Interviewer: What surface does the binder cover on this target, a YlbF family regulator from Actinomycetota?

Designer: A mostly helical face, rich in acidic side chains, with exposed tyrosines, arginines and a hydrophobic patch. Every structure and binding outcome here comes from prediction, not measurement.

Interviewer: The target sequence is: MEDRFAEVIDRQLDLFEQQDRAFLRQLDEAERAYDEADREDAEEVYSRFQELVEHGTEALAEMRDSYASTLESDDADEYIAEFNQAVIDRMPRFGLEIEDA

The starting design, a 93-residue minibinder, is: MSEEEEEREEEEELARKLKPRALKFIKKFLRIIRKAGKLGYDPEVVAEFLAQAEALEAAVEAAELIPDVYYDYIFAHKELLKRFYRFVRAANS

Backbone model:
Amino acid sequence: MEDRFAEVIDRQLDLFEQQDRAFLRQLDEAERAYDEADREDAEEVYSRFQELVEHGTEALAEMRDSYASTLESDDADEYIAEFNQAVIDRMPRFGLEIEDA
Amino acid sequence: MSEEEEEREEEEELARKLKPRALKFIKKFLRIIRKAGKLGYDPEVVAEFLAQAEALEAAVEAAELIPDVYYDYIFAHKELLKRFYRFVRAANS
């Protein structure tokens, strides 16, 4: 994978984790609840977990698209591909659900 | 009307609410598995997860309106999703 935007992307993902620590703790707690849920509870717990995952993918997509809008179109396409792959590598539950640009 | 008939109607109503939720979960999982295939994860493993998720979808669509059946399928989906992400994390490490 190309590393052209790696430093910017690493800072972006570090910032996401720093600014959203309370959110990420809620997500971890919801994931544990889902992992431990009995069959009767799984539906509600999974719905909660998925709402948090969707919130995270929306925040990451907004961060990605905001930075991409400052780039010329060829650079933007390259950055988006590198960003999406970095999210897959670091945070696969967001990376496989994030919308492609 | 009998007590048994009231319980059956209440259970059927609950099952009618659970069915579309179970399908929503499984359809989302199918999209995630297909995306993993496009991203180049091991195609044999991806195909195995896809087949299992498709079997769950078909089972839910054909299921009787009994709440315990949908609880069982939602739980099966939970366990399959856990194995899928374990596979993804191992492939990424």

If I introduce histidine 77 to glutamate, lysine 82 to leucine and phenylalanine 84 to leucine in the binder, does binding go down?

Designer: No, it's predicted to hold steady. Positions 77 and 84 let go of target Tyr46 and Leu96, while the leucine at 82 adds target Tyr34 to its Asp35 contact. The starting design remains the current lead.

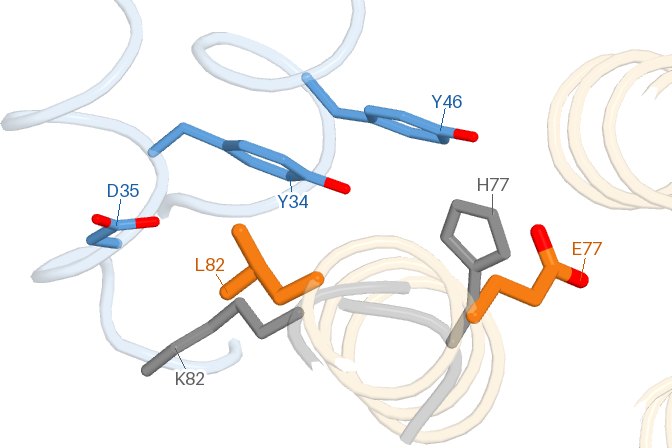
Lysine 82 to leucine and histidine 77 to glutamate near target Tyr34, Asp35 and Tyr46, with old side chains gray, new ones orange and target residues blue. Each close-up shows one of several predicted models, with close polar atoms joined by dashes; the text follows the consensus of the predictions, so the two can differ.

Interviewer: After valine 88 to isoleucine, how well does it bind?

Designer: Probably about as well as before. Both side chains rest against target Pro92 and Leu96, so the extra carbon finds no new partner.

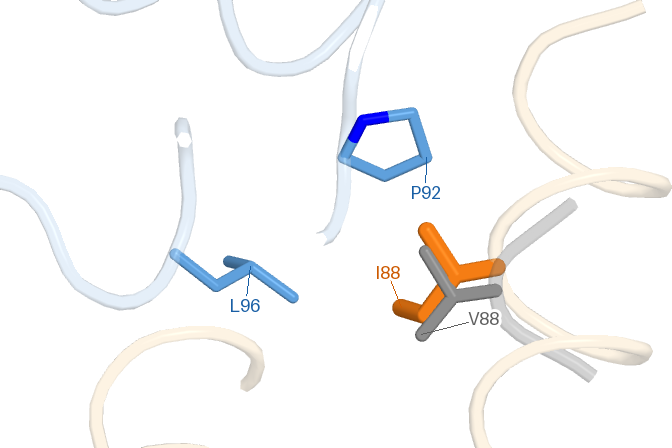
Valine 88 to isoleucine beside target Pro92 and Leu96.

Interviewer: Does phenylalanine 84 to methionine make a better binder?

Designer: No, it's no different in the prediction. Methionine loses the ring's contact with target Leu96, which seems dispensable. Neither of these single edits is kept.

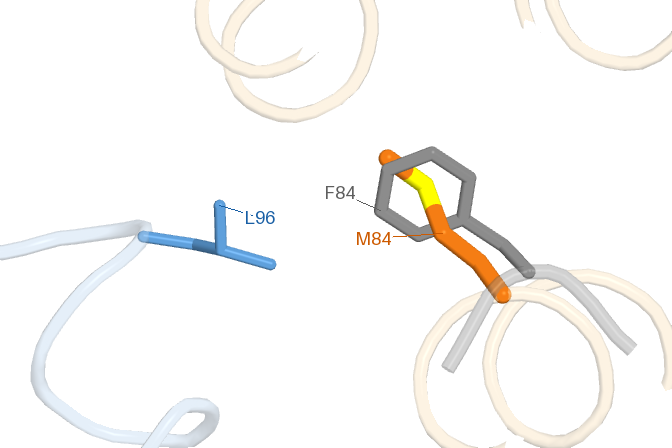
Phenylalanine 84 to methionine near target Leu96.

Interviewer: What's the effect of leucine 81 to aspartate?

Designer: Positive, and the predicted gain is large. Leucine lies against target Tyr34 and Tyr46. Aspartate hydrogen-bonds to Tyr34 and forms a salt bridge with target Arg93, probably satisfying polar groups that leucine cannot. This becomes the current lead.

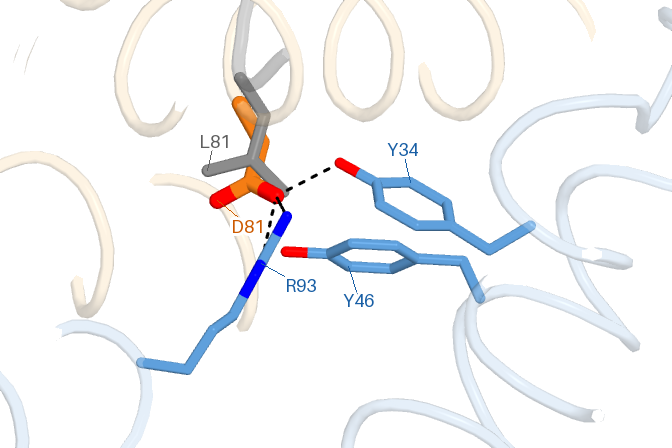
Leucine 81 to aspartate among target Tyr34, Tyr46 and Arg93.

Interviewer: Summarise the consequence of the tyrosine 71 to aspartate variant.

Designer: Unaltered predicted binding, so the lead stays. Tyrosine touches target Glu43, whereas aspartate only grazes target Arg39, without a salt bridge.

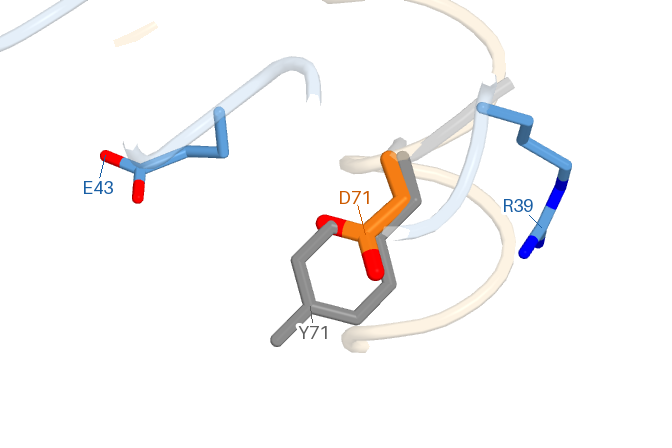
Tyrosine 71 to aspartate near target Arg39 and Glu43.

Interviewer: Is combining lysine 28 to tyrosine, aspartate 72 to glutamine and aspartate 81 to asparagine an upgrade?

Designer: No, a large predicted downgrade. The salt bridges to target Glu97, Arg39 and Arg93, respectively, all disappear. The neutral replacements still make contacts, including hydrogen bonds, so lost charge pairing is a plausible cause, though no single edit can be blamed.

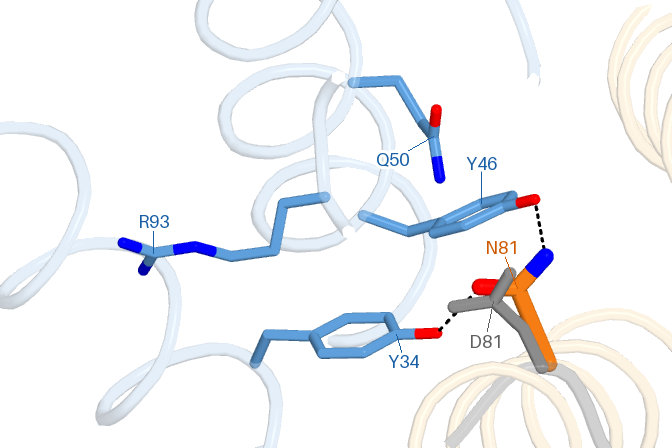
Aspartate 81 to asparagine among target Tyr34, Tyr46 and Arg93.

Interviewer: If I introduce tyrosine 71 to glutamate, does binding go down?

Designer: No, it's expected to hold steady. Though longer than aspartate, glutamate also gives up target Glu43 and merely brushes Arg39. This position seems to contribute little, and tyrosine stays.

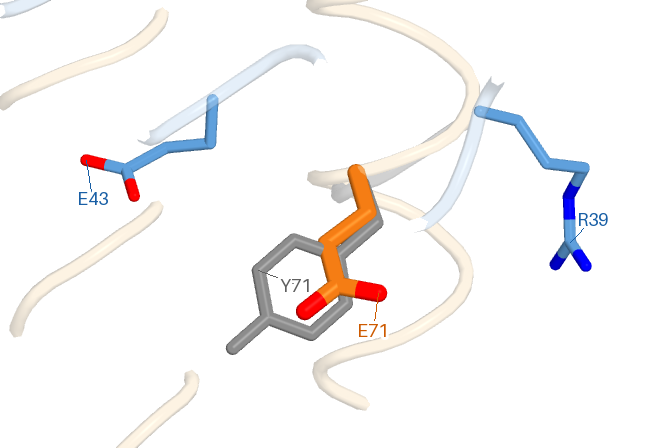
Tyrosine 71 to glutamate near target Arg39 and Glu43.

Interviewer: After tyrosine 85 to leucine, how well does it bind?

Designer: Probably less well. Tyrosine spans target Pro92, Arg93 and Leu96, and leucine no longer reaches Leu96. The smaller side chain likely leaves that patch underfilled.

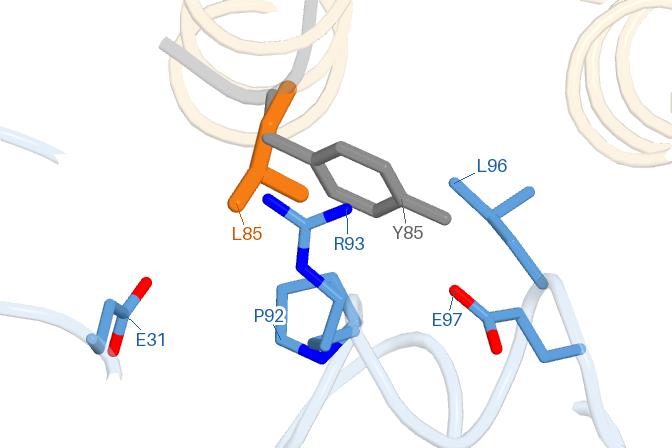
Tyrosine 85 to leucine beside target Pro92, Arg93 and Leu96.

Interviewer: Do phenylalanine 25 to histidine, aspartate 81 to threonine and tyrosine 85 to tryptophan make a better binder?

Designer: No, the prediction is about the same, and the lead stays. Threonine loses the bonds to target Tyr34 and Arg93, histidine adds hydrogen bonds to target Glu43 and Ser47, and tryptophan keeps tyrosine's partners. Gains may offset losses, so the aspartate isn't indispensable in every setting.

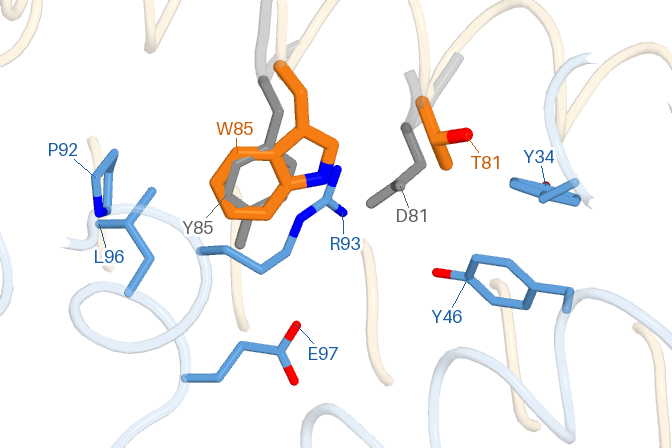
Tyrosine 85 to tryptophan and aspartate 81 to threonine near target Tyr34, Tyr46, Arg93 and Leu96.

Interviewer: What's the effect of lysine 78 to phenylalanine?

Designer: Positive, by prediction. Lysine's side chain hydrogen-bonds to the backbone of target Tyr34. The ring gives that up but nestles among target Tyr34, Ala42, Glu43 and Tyr46, probably burying more surface, while the binder's backbone keeps its own bond to Tyr34. This is now the current lead.

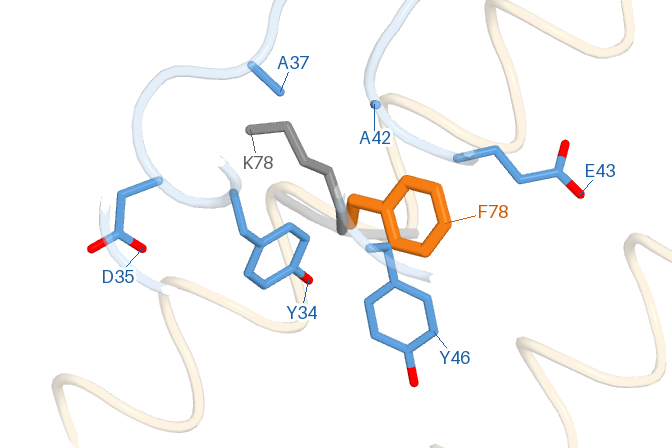
Lysine 78 to phenylalanine among target Tyr34, Ala42, Glu43 and Tyr46.

Interviewer: Summarise the variant with tyrosine 71 to leucine, phenylalanine 84 to glutamine and tyrosine 85 to phenylalanine.

Designer: Greatly reduced predicted binding. In the lead, these positions touch target Arg39 and the patch around Leu96. The variant can't be placed reliably on the target, so there are no new contacts to explain the drop.

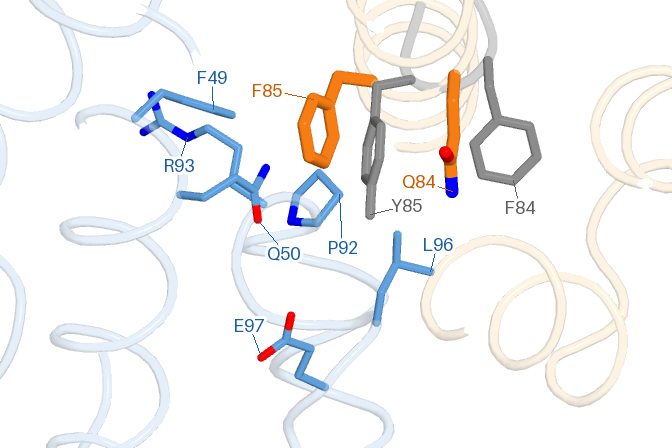
Tyrosine 85 to phenylalanine and phenylalanine 84 to glutamine near target Pro92, Arg93 and Leu96.

Interviewer: Is lysine 35 to leucine, with phenylalanine 75 to valine and tyrosine 85 to asparagine, an upgrade?

Designer: No, a steep predicted downgrade. Leucine cannot replace lysine's hydrogen bonds to the backbone of target Gly95 and Ile98, or its salt bridge to Asp100. Valine loses target Asp38 and Ala42, and asparagine leaves the Leu96 patch. Any of these could matter.

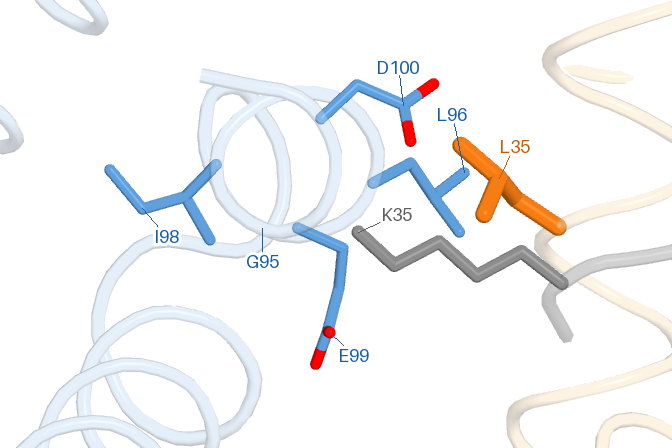
Lysine 35 to leucine near target Gly95, Ile98 and Asp100.

Interviewer: If I introduce leucine 39 to asparagine, aspartate 68 to glutamate and phenylalanine 84 to leucine, does binding go down?

Designer: No, it's predicted to go up, and all three join the current lead. Asparagine, in a loop, still touches target Ile88, glutamate keeps the bonds to target Arg39, and leucine drops a faint contact with target Leu96. Elsewhere, binder Tyr41 and Asn92 gain packing against target Ile88 and Asp89. The contacts don't reveal which edit helps.

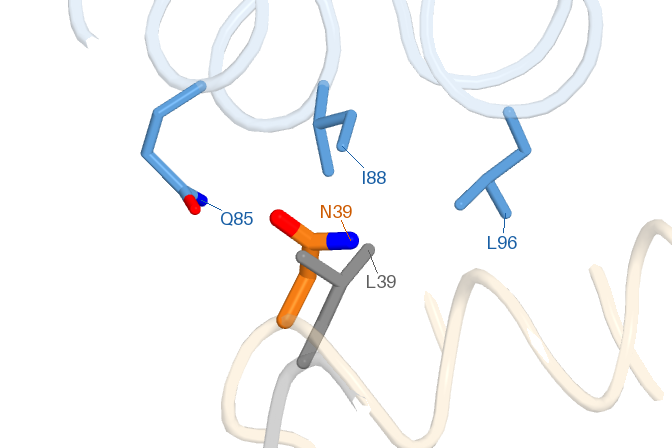
Leucine 39 to asparagine near target Gln85, Ile88 and Leu96.

Interviewer: After lysine 82 to histidine, how well does it bind?

Designer: Probably far less well. Histidine still touches target Tyr34 and Asp35 and hydrogen-bonds to Asp35, but loses lysine's bonds to their backbone. Those may matter in this lead. The leucine tolerated earlier came in a design where lysine wasn't making them.

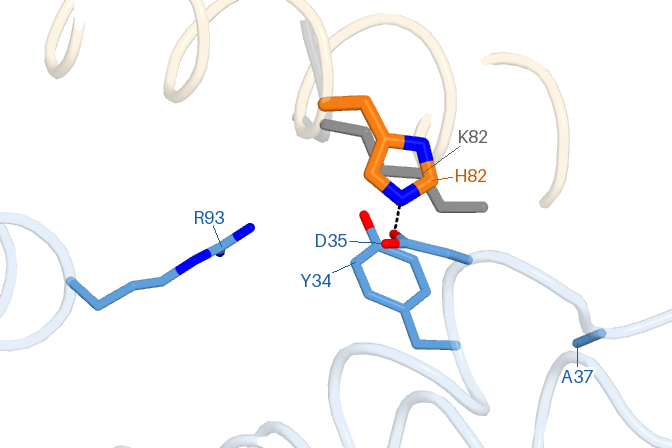
Lysine 82 to histidine beside target Tyr34 and Asp35.

Interviewer: Does phenylalanine 25 to histidine alone make a better binder?

Designer: No, it's computed to be no different, so phenylalanine stays. Both rings touch target Tyr46, and packing against target Glu43 becomes a hydrogen bond, apparently an even trade.

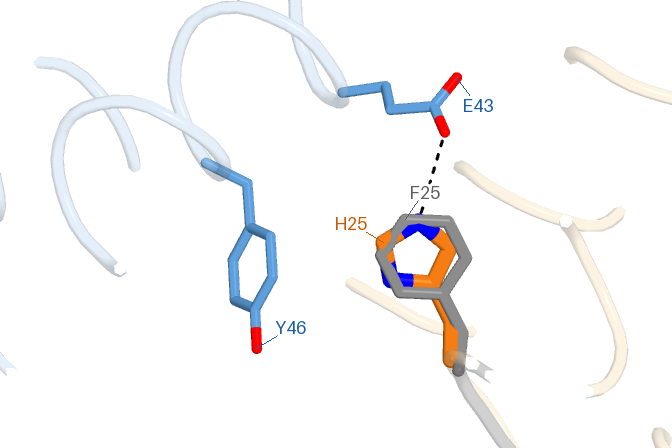
Phenylalanine 25 to histidine beside target Glu43 and Tyr46.

Interviewer: What's the effect of phenylalanine 75 to aspartate, aspartate 81 to tyrosine and arginine 89 to glutamate?

Designer: Negative, in the prediction. Position 75 trades its packing for bonds to target Tyr34 and Arg39. Position 81 swaps its bonds to target Tyr34 and Arg93 for contact with Phe49, and position 89 loses a salt bridge to target Glu31. The new contacts apparently don't repay the losses.

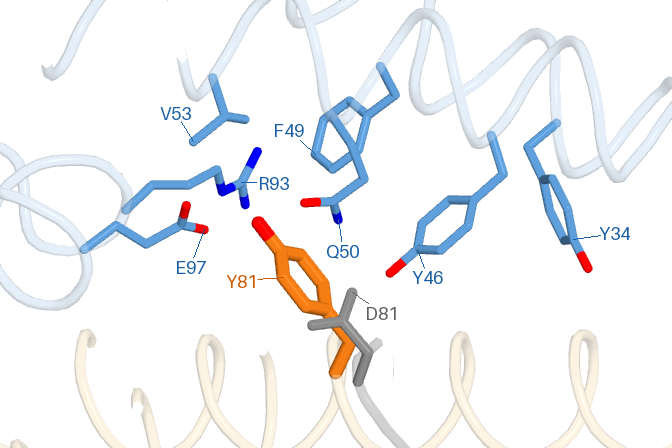
Aspartate 81 to tyrosine near target Tyr34, Phe49 and Arg93.

Interviewer: Summarise the variant with asparagine 39 to arginine, tyrosine 41 to leucine and phenylalanine 78 to lysine.

Designer: Sharply reduced predicted binding. Position 39 keeps touching target Ile88, but position 41 lets go. Lysine hydrogen-bonds to the target backbone yet loses the ring's packing on target Ala42, Glu43 and Tyr46. That fits the earlier preference for phenylalanine, without isolating it.

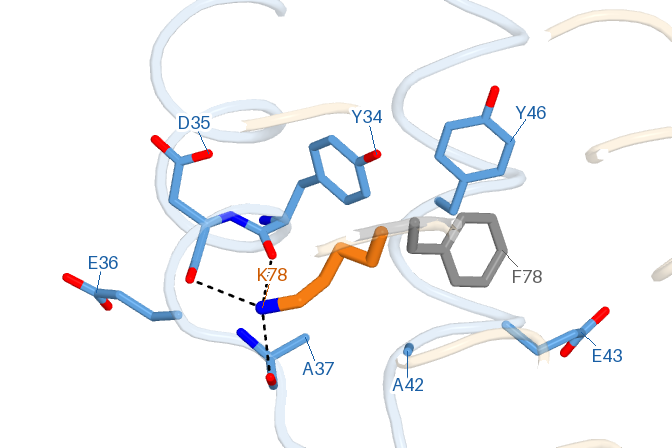
Phenylalanine 78 to lysine among target Tyr34, Ala42, Glu43 and Tyr46.

Interviewer: Is arginine 31 to lysine, with isoleucine 32 to tyrosine and tyrosine 71 to aspartate, an upgrade?

Designer: No, a large predicted downgrade. Positions 31 and 71 hardly engage the target either way. The new tyrosine keeps target Leu96 but loses Glu97, and binder Lys35 loses its bonds to target Gly95 and Ile98. Crowding is possible, but the edits aren't separated.

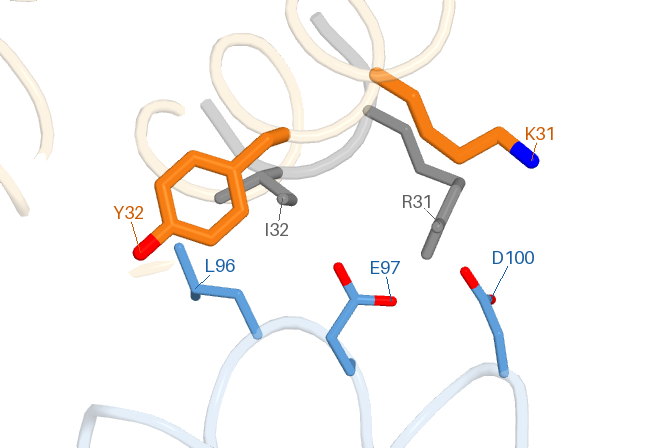
Isoleucine 32 to tyrosine and arginine 31 to lysine near target Leu96, Glu97 and Asp100.

Interviewer: If I introduce alanine 36 to leucine, does binding go down?

Designer: Yes, it's predicted to drop steeply. Both touch target Leu96, but with leucine, binder Asn39 loses target Ile88. There may be too little room for the larger side chain.

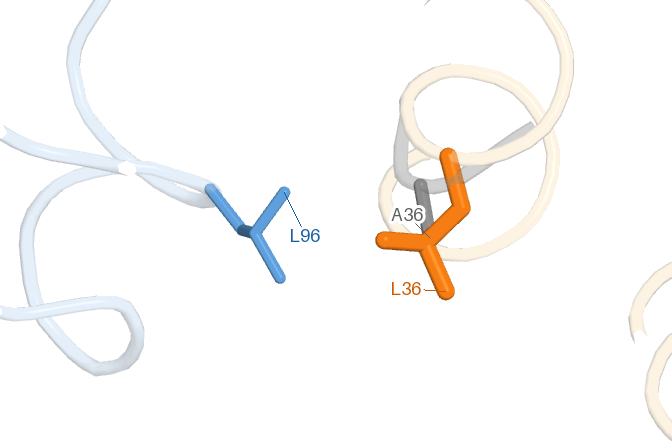
Alanine 36 to leucine beside target Leu96.

Interviewer: Which design comes out best?

Designer: The current lead, predicted to bind far better than the start, with a confidently modelled interface. It carries leucine 39 to asparagine, aspartate 68 to glutamate, lysine 78 to phenylalanine, leucine 81 to aspartate and phenylalanine 84 to leucine.

Its sequence is: MSEEEEEREEEEELARKLKPRALKFIKKFLRIIRKAGKNGYDPEVVAEFLAQAEALEAAVEAAELIPEVYYDYIFAHFELDKRLYRFVRAANS

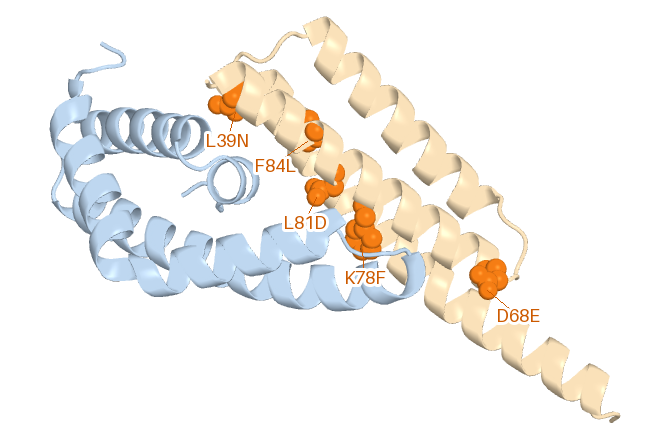
The final complex, with the target pale blue, the binder pale orange and side chains that differ from the start as orange spheres.

Interviewer: So what does this target want from a binder?

Designer: Around target Tyr34, the predictions favor aspartate at binder position 81, reaching target Arg93, phenylalanine at 78, reaching target Tyr46, and lysine at 82, bonding to the target backbone. Against target Leu96, they favor a large aromatic at 85 and little alanine at 36.

Combined edits suggest, less firmly, keeping binder Lys28, Ile32, Lys35 and Phe75, plus the acids at 68 and 72 facing target Arg39. Binder positions 25, 71, 84 and 88 tolerate the single edits tried. The predictions argue against bulk at 36, histidine at 82, shrinking 85, and removing several salt bridges at once.